The target is a response regulatory domain-containing protein from Donghicola.

Target sequence: MTDQKTLRVLIVEDEPIVAMDLAEMVEGWGHNVVGPASKRANGVALAESEDIDFAILDVNLGRGETSEAIAAALRARGIRFMFLSAHKAAAIDFCMGEDVMQKPVIVSQLETRLQDFADTTFSQQAI

Starting nanobody, numbered sequentially along its chain: QVQLQESGGGLVQPGGSLRLSCTASESIIRNYAMGWYRQISGKERELVARIAAKTPLTDYSDSVKGRFTITRDNTKNTVYLQMNSLKRGDTAVYYCNARRYRGSERIDIWGQGTQVTVSS

Modelled complex:
Amino acid sequence: MTDQKTLRVLIVEDEPIVAMDLAEMVEGWGHNVVGPASKRANGVALAESEDIDFAILDVNLGRGETSEAIAAALRARGIRFMFLSAHKAAAIDFCMGEDVMQKPVIVSQLETRLQDFADTTFSQQAI
Amino acid sequence: QVQLQESGGGLVQPGGSLRLSCTASESIIRNYAMGWYRQISGKERELVARIAAKTPLTDYSDSVKGRFTITRDNTKNTVYLQMNSLKRGDTAVYYCNARRYRGSERIDIWGQGTQVTVSS
């Protein structure tokens, strides 16, 4: 019966049905959703102000906006995150070695990546 | 036994209103995304509206936007679908759904359905 960490997970996604599906997944796994945010400005505000353990960022937010500024804000606070992209990681010019998941999202793959993040955090803290 | 209990269906004239209710356990209402789906005779079941478990997110099919509203009342353990400006094309069996992810498995709980008939 080791500790179970409830993660605070920021979701940034401009399509409402995708944001809903991501929120349902994250909540179903026992975590809390921050946001979700659909636009760059709101995403940056949340990334700068909220307690966040991990973030899931869509690369493109529509209307010429990307998640680049949001990623920068998260990096400035040392918050780990992953990108969701219709394209391969090499096509994301502001990706700096962060994890990338190609759309469409596969539920078991997202679950595994969140669990791996949680397990790494517990290992570092428990020892 | 019965995990989702629907009520409020019936016969209504075009332009009228109905409110569907879906009552479930406190655990379901608080922890599951809830939704309404409908099956028009001869067609596959289709989404009408969904509401997230904890985040303030809703989603509607294009055919009902502006006319239907989904709400959750945790104090009454009930999800409502307010249906206004009803059209003959809204005639269907309406099903309540509760949905949650457990691991990679999507769990769906379905009600028995309630008939809505829009007829002059």
């Amino acid at each position: 019966m080791t500790d179970q960490k409830t993660l605070r997970v920021l979701i940034v996604e401009d399509e409402p049905i995708v944001a809903m599906d991501l929120a349902e997944m994250v909540e179903g796994w026992g975590h809390n959703v921050v946001g979700p945010a659909s636009k760059r400005a709101n995403g940056v505000a949340l990334a700068e102000s909220e307690d966040i353990d991990f973030a899931i960022l869509d690369v493109n937010l529509g209307r010429g906006e990307t998640s680049e500024a949001i990623a920068a804000a998260l990096r400035a606070r040392g918050i780990r995150f992953m990108f969701l992209s219709a394209h391969k990681a090499a096509a994301i010019d502001f990706c700096m070695g962060e994890d990338v998941m190609q759309k469409p999202v596969i539920v078991s793959q997202l679950e595994t990546r969140l669990q791996d993040f949680a397990d790494t955090t517990f290992s570092q803290q428990a020892i | 036994q019965v995990q989702l209990q629907e009520s409020g269906g019936g016969l209504v004239q075009p332009g009228g209103s109905l409110r569907l209710s879906c009552t479930a356990s406190e655990s379901i209402i608080r922890n599951y995304a809830m939704g309404w789906y409908r099956q028009i005779s001869g067609k596959e079941r289709e989404l009408v509206a969904r509401i997230a478990a904890k985040t303030p997110l809703t989603d509607y099919s294009d055919s009902v936007k502006g006319r239907f509203t989904i709400t959750r009342d945790n104090t009454k353990n009930t999800v409502y679908l307010q249906m206004n400006s009803l059209k003959r094309g809204d005639t269907a069996v309406y099903y309540c759904n509760a949905r949650r992810y457990r691991g990679s498995e999507r769990i769906d709980i379905w009600g028995q359905g309630t008939q809505v008939t829009v007829s002059s």

The structures and binding effects here all come from computer prediction, so they are informed guesses and not measurements.

## Step 1: position 57

True or false: the L57E nanobody would outperform the starting design at binding the target. False, it is predicted to fall far short. In CDR2, L57 rests against the target's M20 and P36. Glutamate brings a charge to this nonpolar patch, which may explain why no reliable complex emerges.

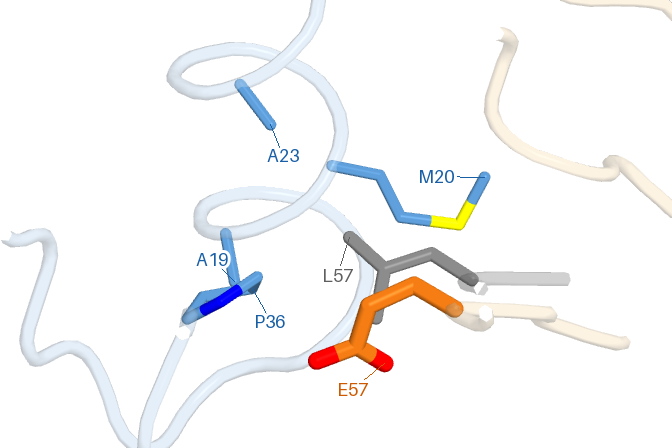
L57E near target A19, M20, A23 and P36, with the old side chain gray, the new one orange and target residues blue. These views use one predicted model apiece and draw its polar contacts as dashes; a bond that most other predictions lack is treated as absent in the text.

## Step 2: position 101

Would Y101N make a stronger or a weaker candidate? Much weaker, the prediction suggests. The CDR3 tyrosine lies across target E24, M25 and V107. Asparagine is probably too small and polar to cover that surface, and the binding arrangement becomes uncertain.

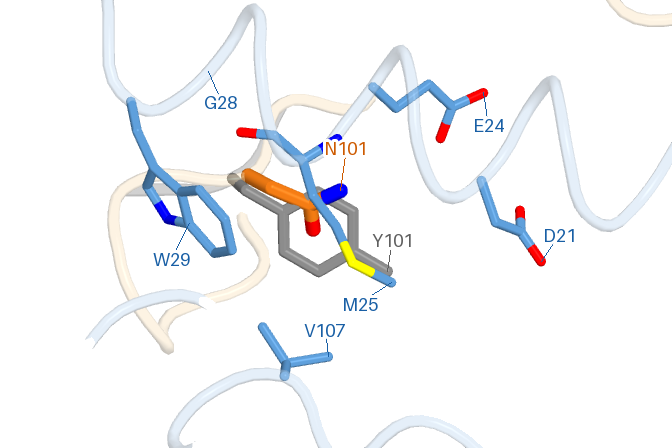
Y101N laid onto the earlier pose, near target E24, M25 and V107.

## Step 3: positions 52 and 58

Is A52Y/T58M better, worse or equivalent? Far worse, as modelled. In CDR2, A52 sits against target M20, which T58 only grazes. With both enlarged, the nanobody cannot be placed reliably, and this step alone cannot apportion the blame.

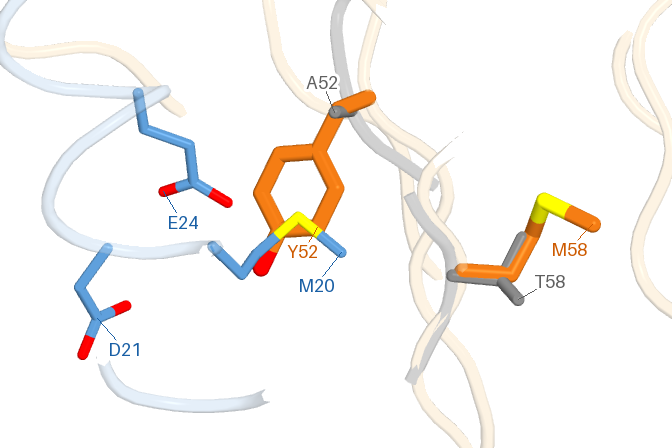
A52Y/T58M laid onto the earlier pose, near target M20, D21 and E24.

## Step 4: position 52

Could you check whether A52Y alone binds better than the current lead, still the starting design? No, it is predicted to be poorer. Y52 meets target A23 instead of M20, and the nanobody's L57 loses M20 while its R50 gains it. The bulky ring seems to disturb the local fit. The loss is milder than in step 3, so T58M apparently adds harm in that pairing.

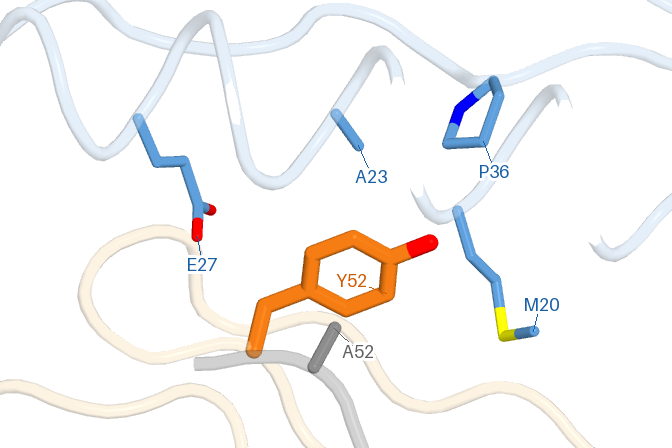
A52Y near target M20, A23, E27 and P36.

## Step 5: position 103

After G103M, does the nanobody bind more or less avidly? Much less avidly, by prediction. G103 in CDR3 forms a backbone hydrogen bond to target W29. A side chain may obstruct that close approach or restrict the loop's shape, and no dependable complex results.

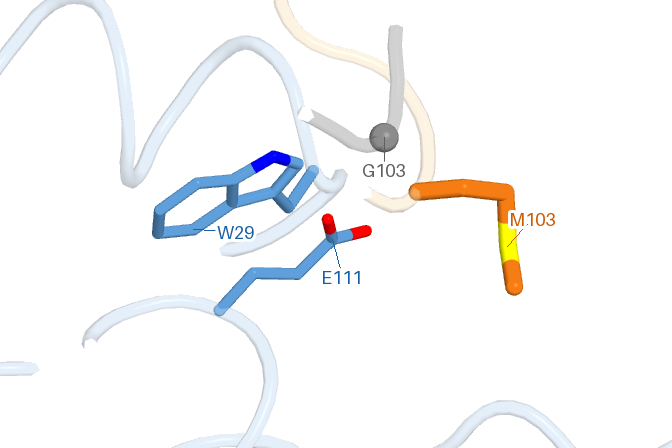
G103M near target W29 and E111.

## Step 6: position 50

True or false: R50Y would outperform the current lead. False, it is expected to do far worse. R50 in CDR2 forms a salt bridge with target E24. Tyrosine cannot supply the positive charge, a likely reason the model finds no convincing fit.

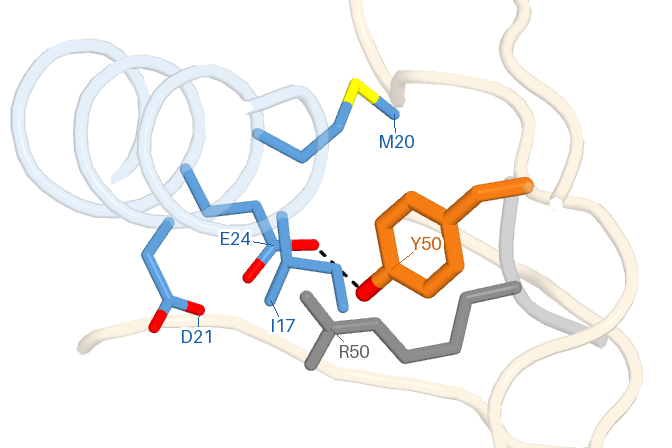
R50Y near target I17, M20, D21 and E24.

## Step 7: position 33

Would A33V be a stronger or a weaker candidate? Far weaker, according to the model. A33 in CDR1 touches target E24, the salt bridge partner of the nanobody's R50. Branched valine may crowd this spot, though the variant's placement is too uncertain to tell.

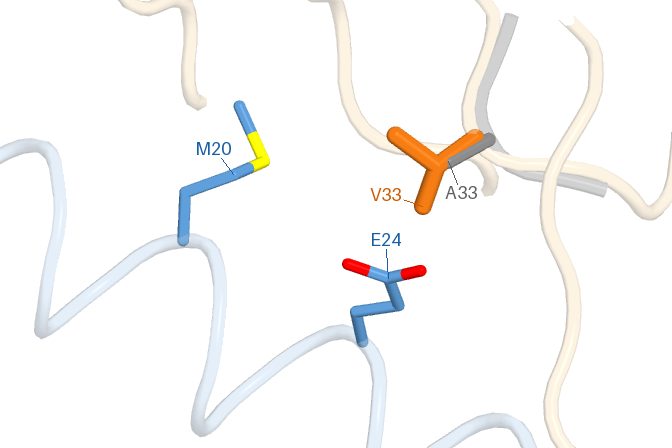
A33V near target M20 and E24.

## Step 8: position 101

How does Y101H rate: better, worse or equivalent? Its predicted binding is far worse. Histidine keeps an aromatic ring but yields no trustworthy complex. Being smaller and more polar, it presumably cannot replace tyrosine against target E24, M25 and V107.

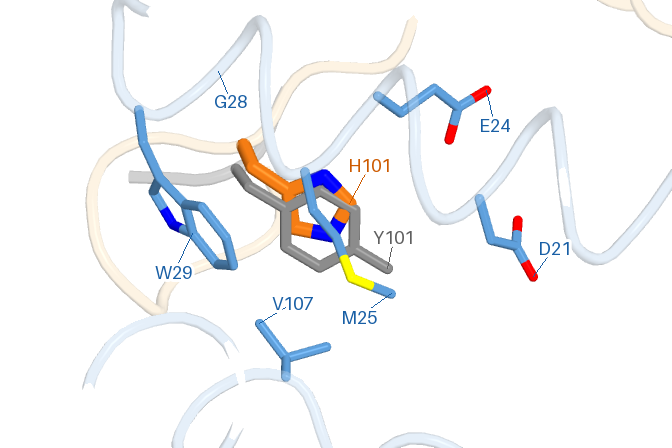
Y101H near target E24, M25, W29 and V107.

## Step 9: position 104

Is the S104R version a better binder than the current lead? No, it is computed to be poorer. S104 in CDR3 touches target S108 and hydrogen-bonds to E111 through its backbone. Arginine keeps S108, replaces that bond with a salt bridge to E111 and adds a hydrogen bond to T112. These favorable-looking contacts do not explain the decline.

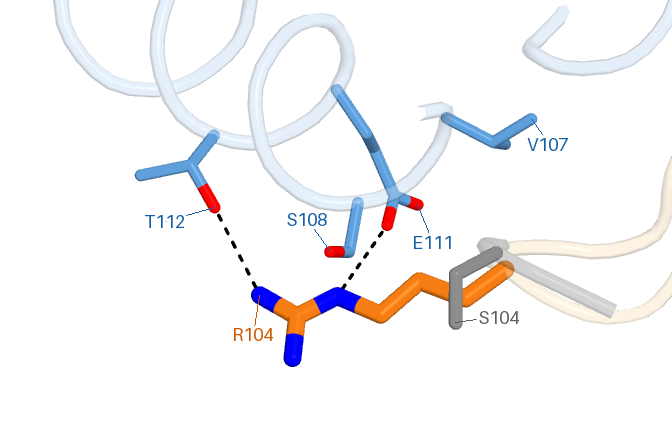
S104R near target S108, E111 and T112.

## Step 10: position 52

Does A52P make the nanobody bind more or less avidly? More avidly, the model suggests, and this becomes the current lead. Proline keeps alanine's contact with target M20, and the nanobody's T55 now reaches target A23. The compact, nonpolar ring may hold CDR2 in a suitable shape without tyrosine's bulk.

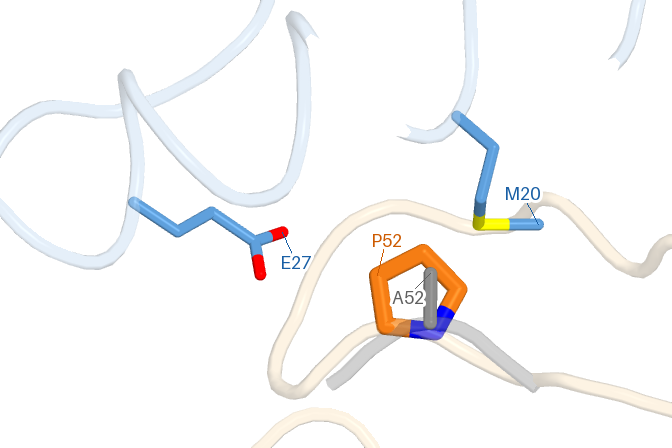
A52P near target M20 and E27.

## Step 11: position 52

True or false: P52N would outperform the new lead. False, it is predicted to underperform. Where proline nestles against target M20, asparagine only brushes M20, A23, E24 and E27. The nanobody's A53 and K54 lose their backbone hydrogen bonds to E27, although K54 gains a packing contact there, and T55 loses A23. A polar, less constrained residue seems to support the loop poorly.

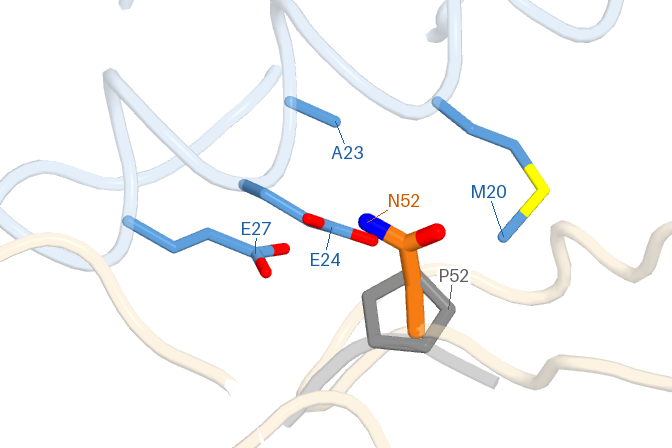
P52N near target M20, A23, E24 and E27.

## Step 12: position 57

Would L57F be a stronger or a weaker candidate? Stronger, by prediction, so it joins A52P in the current lead. Phenylalanine keeps leucine's contacts with target M20 and P36 and adds A19, while the nanobody's T55 leaves A23. A broader hydrophobic side chain appears to suit the patch where glutamate fares badly.

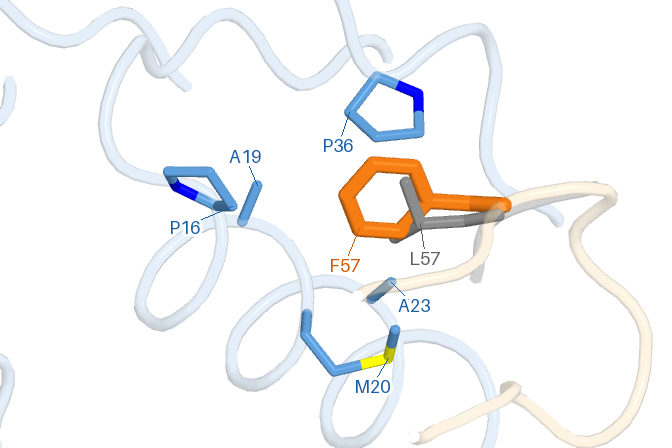
L57F near target A19, M20 and P36.

## Step 13: positions 50 and 57

Is R50F/F57V better, worse or equivalent? Far worse in the model, with no credible binding arrangement. R50F removes the salt bridge to target E24, while F57V shrinks the side chain covering A19, M20 and P36. Either could be responsible, though step 6 already points to the arginine's importance.

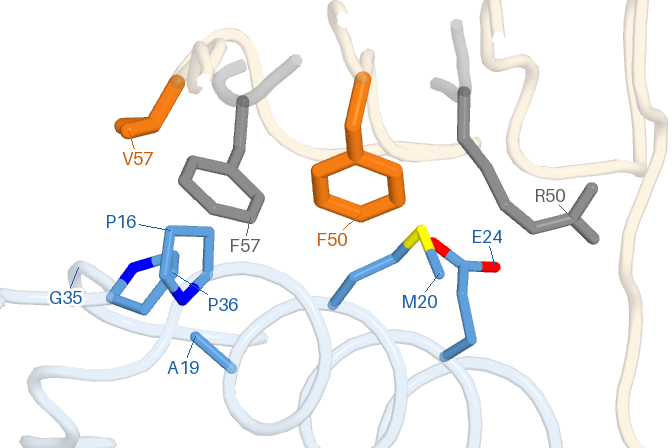
R50F/F57V near target A19, M20, E24 and P36.

## Step 14: position 101

Could you check whether Y101K improves on the current lead? No, it is predicted to be a much poorer binder. In this lead, Y101 hydrogen-bonds to target D21 as well as touching E24, M25 and V107. Lysine might seem suited to the acidic neighbors, yet gives no reliable complex. Like asparagine and histidine, it lacks tyrosine's broad ring, which probably matters more than charge.

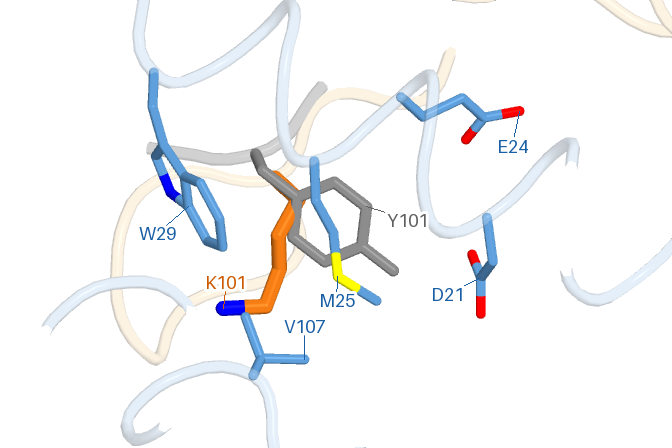
Y101K laid onto the earlier pose, near target D21, E24, M25 and V107.

## Step 15: position 103

After G103V, is binding more or less avid? Far less avid, as computed. Valine, like methionine, leaves the complex uncertain. Glycine's backbone hydrogen bond to target W29 may depend on its small size or unusual flexibility.

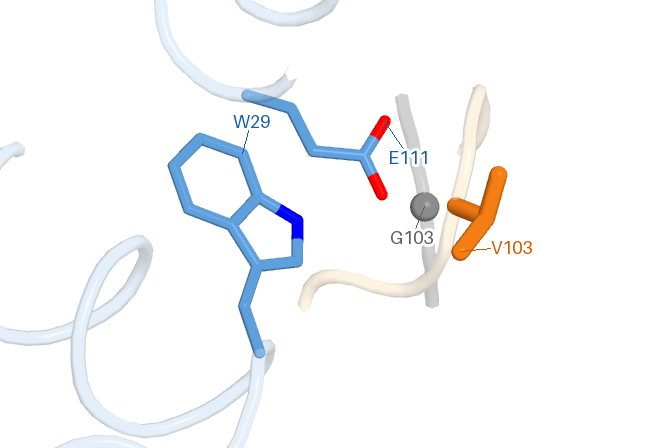
G103V near target W29 and E111.

## Step 16: positions 55 and 59

True or false: T55N/D59I would outperform the current lead. True, it is predicted to, and both CDR2 changes are carried forward. N55 keeps threonine's backbone bond to target E27 and its contact with V33, and trades another hydrogen bond to E27 for bonds to the backbone of V33 and G35. Where D59 touches only target P16, hydrophobic I59 also reaches I17 and M20. The nanobody's K54 gains packing against E27 too. Both changes look helpful, but their shares cannot be separated.

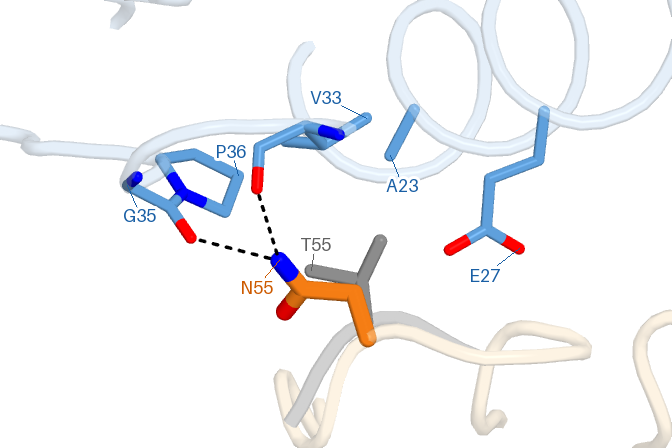
T55N near target E27, V33, G35 and P36.

## Step 17: positions 55 and 59

Would N55I/I59D be a stronger or a weaker candidate? Weaker, the prediction indicates. I55 retains the backbone bond to target E27 and the V33 contact, but its side chain cannot hydrogen-bond to V33 and G35. D59 keeps only target P16, giving up I17 and M20. The nanobody's Y101 regains its bond to target D21, evidently too little compensation. Either change, or both, could cause the loss.

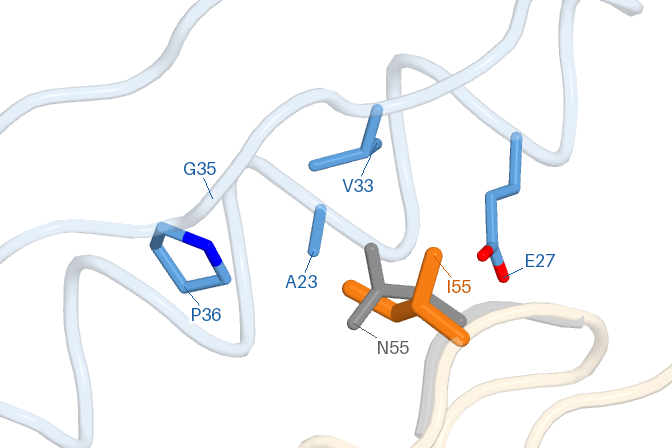
N55I near target E27, V33, G35 and P36.

## Step 18: position 59

How does I59V rate: better, worse or equivalent? About equivalent, as modelled, and the lead keeps I59. Valine still meets target P16 and M20 but misses I17, suggesting that this last contact is dispensable.

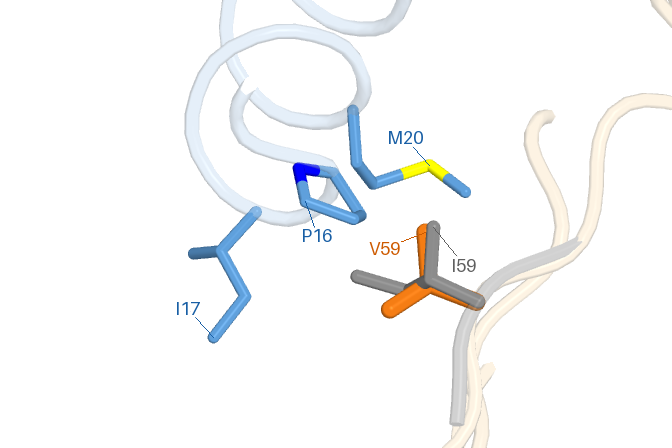
I59V near target P16, I17 and M20.

## What the predictions favor

The best design carries A52P/T55N/L57F/D59I and is predicted to bind far better than the starting nanobody, with a confidently modelled interface.

Final sequence: QVQLQESGGGLVQPGGSLRLSCTASESIIRNYAMGWYRQISGKERELVARIPAKNPFTIYSDSVKGRFTITRDNTKNTVYLQMNSLKRGDTAVYYCNARRYRGSERIDIWGQGTQVTVSS

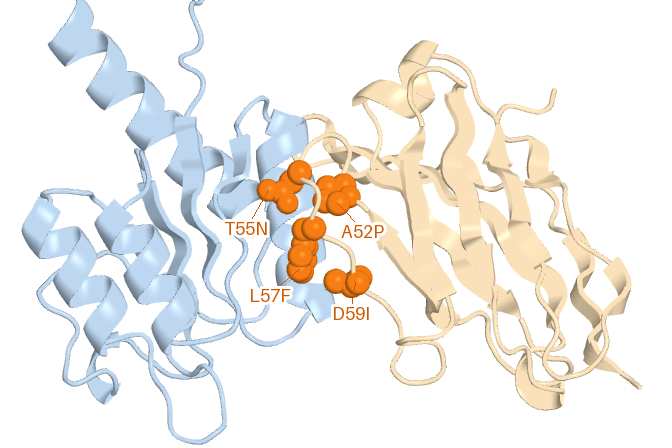
The final complex, with the target pale blue, the nanobody pale orange and the changed side chains as orange spheres.

The predictions favor nonpolar cover around the target's helical M20 and nearby P16, A19 and P36. On the nanobody, that means compact proline at 52, phenylalanine at 57 and, probably, isoleucine or valine at 59. Tyrosine or asparagine at 52 and glutamate at 57 are best avoided.

The polar contacts appear to need precise partners. Target E24 pairs with the nanobody's R50, with a small A33 alongside, and replacing either fares badly. Target E27 bonds to the CDR2 backbone at 53 to 55, while N55 also reaches the backbone of target V33 and G35, although its benefit is seen only together with I59.

In CDR3, the predictions favor keeping Y101 across target E24, M25 and V107, G103 beside W29, and S104 near S108 and E111. Smaller polar residues at 101 and side chains at 103 do poorly, as does adding positive charge at 101 or 104, despite the acidic target residues nearby.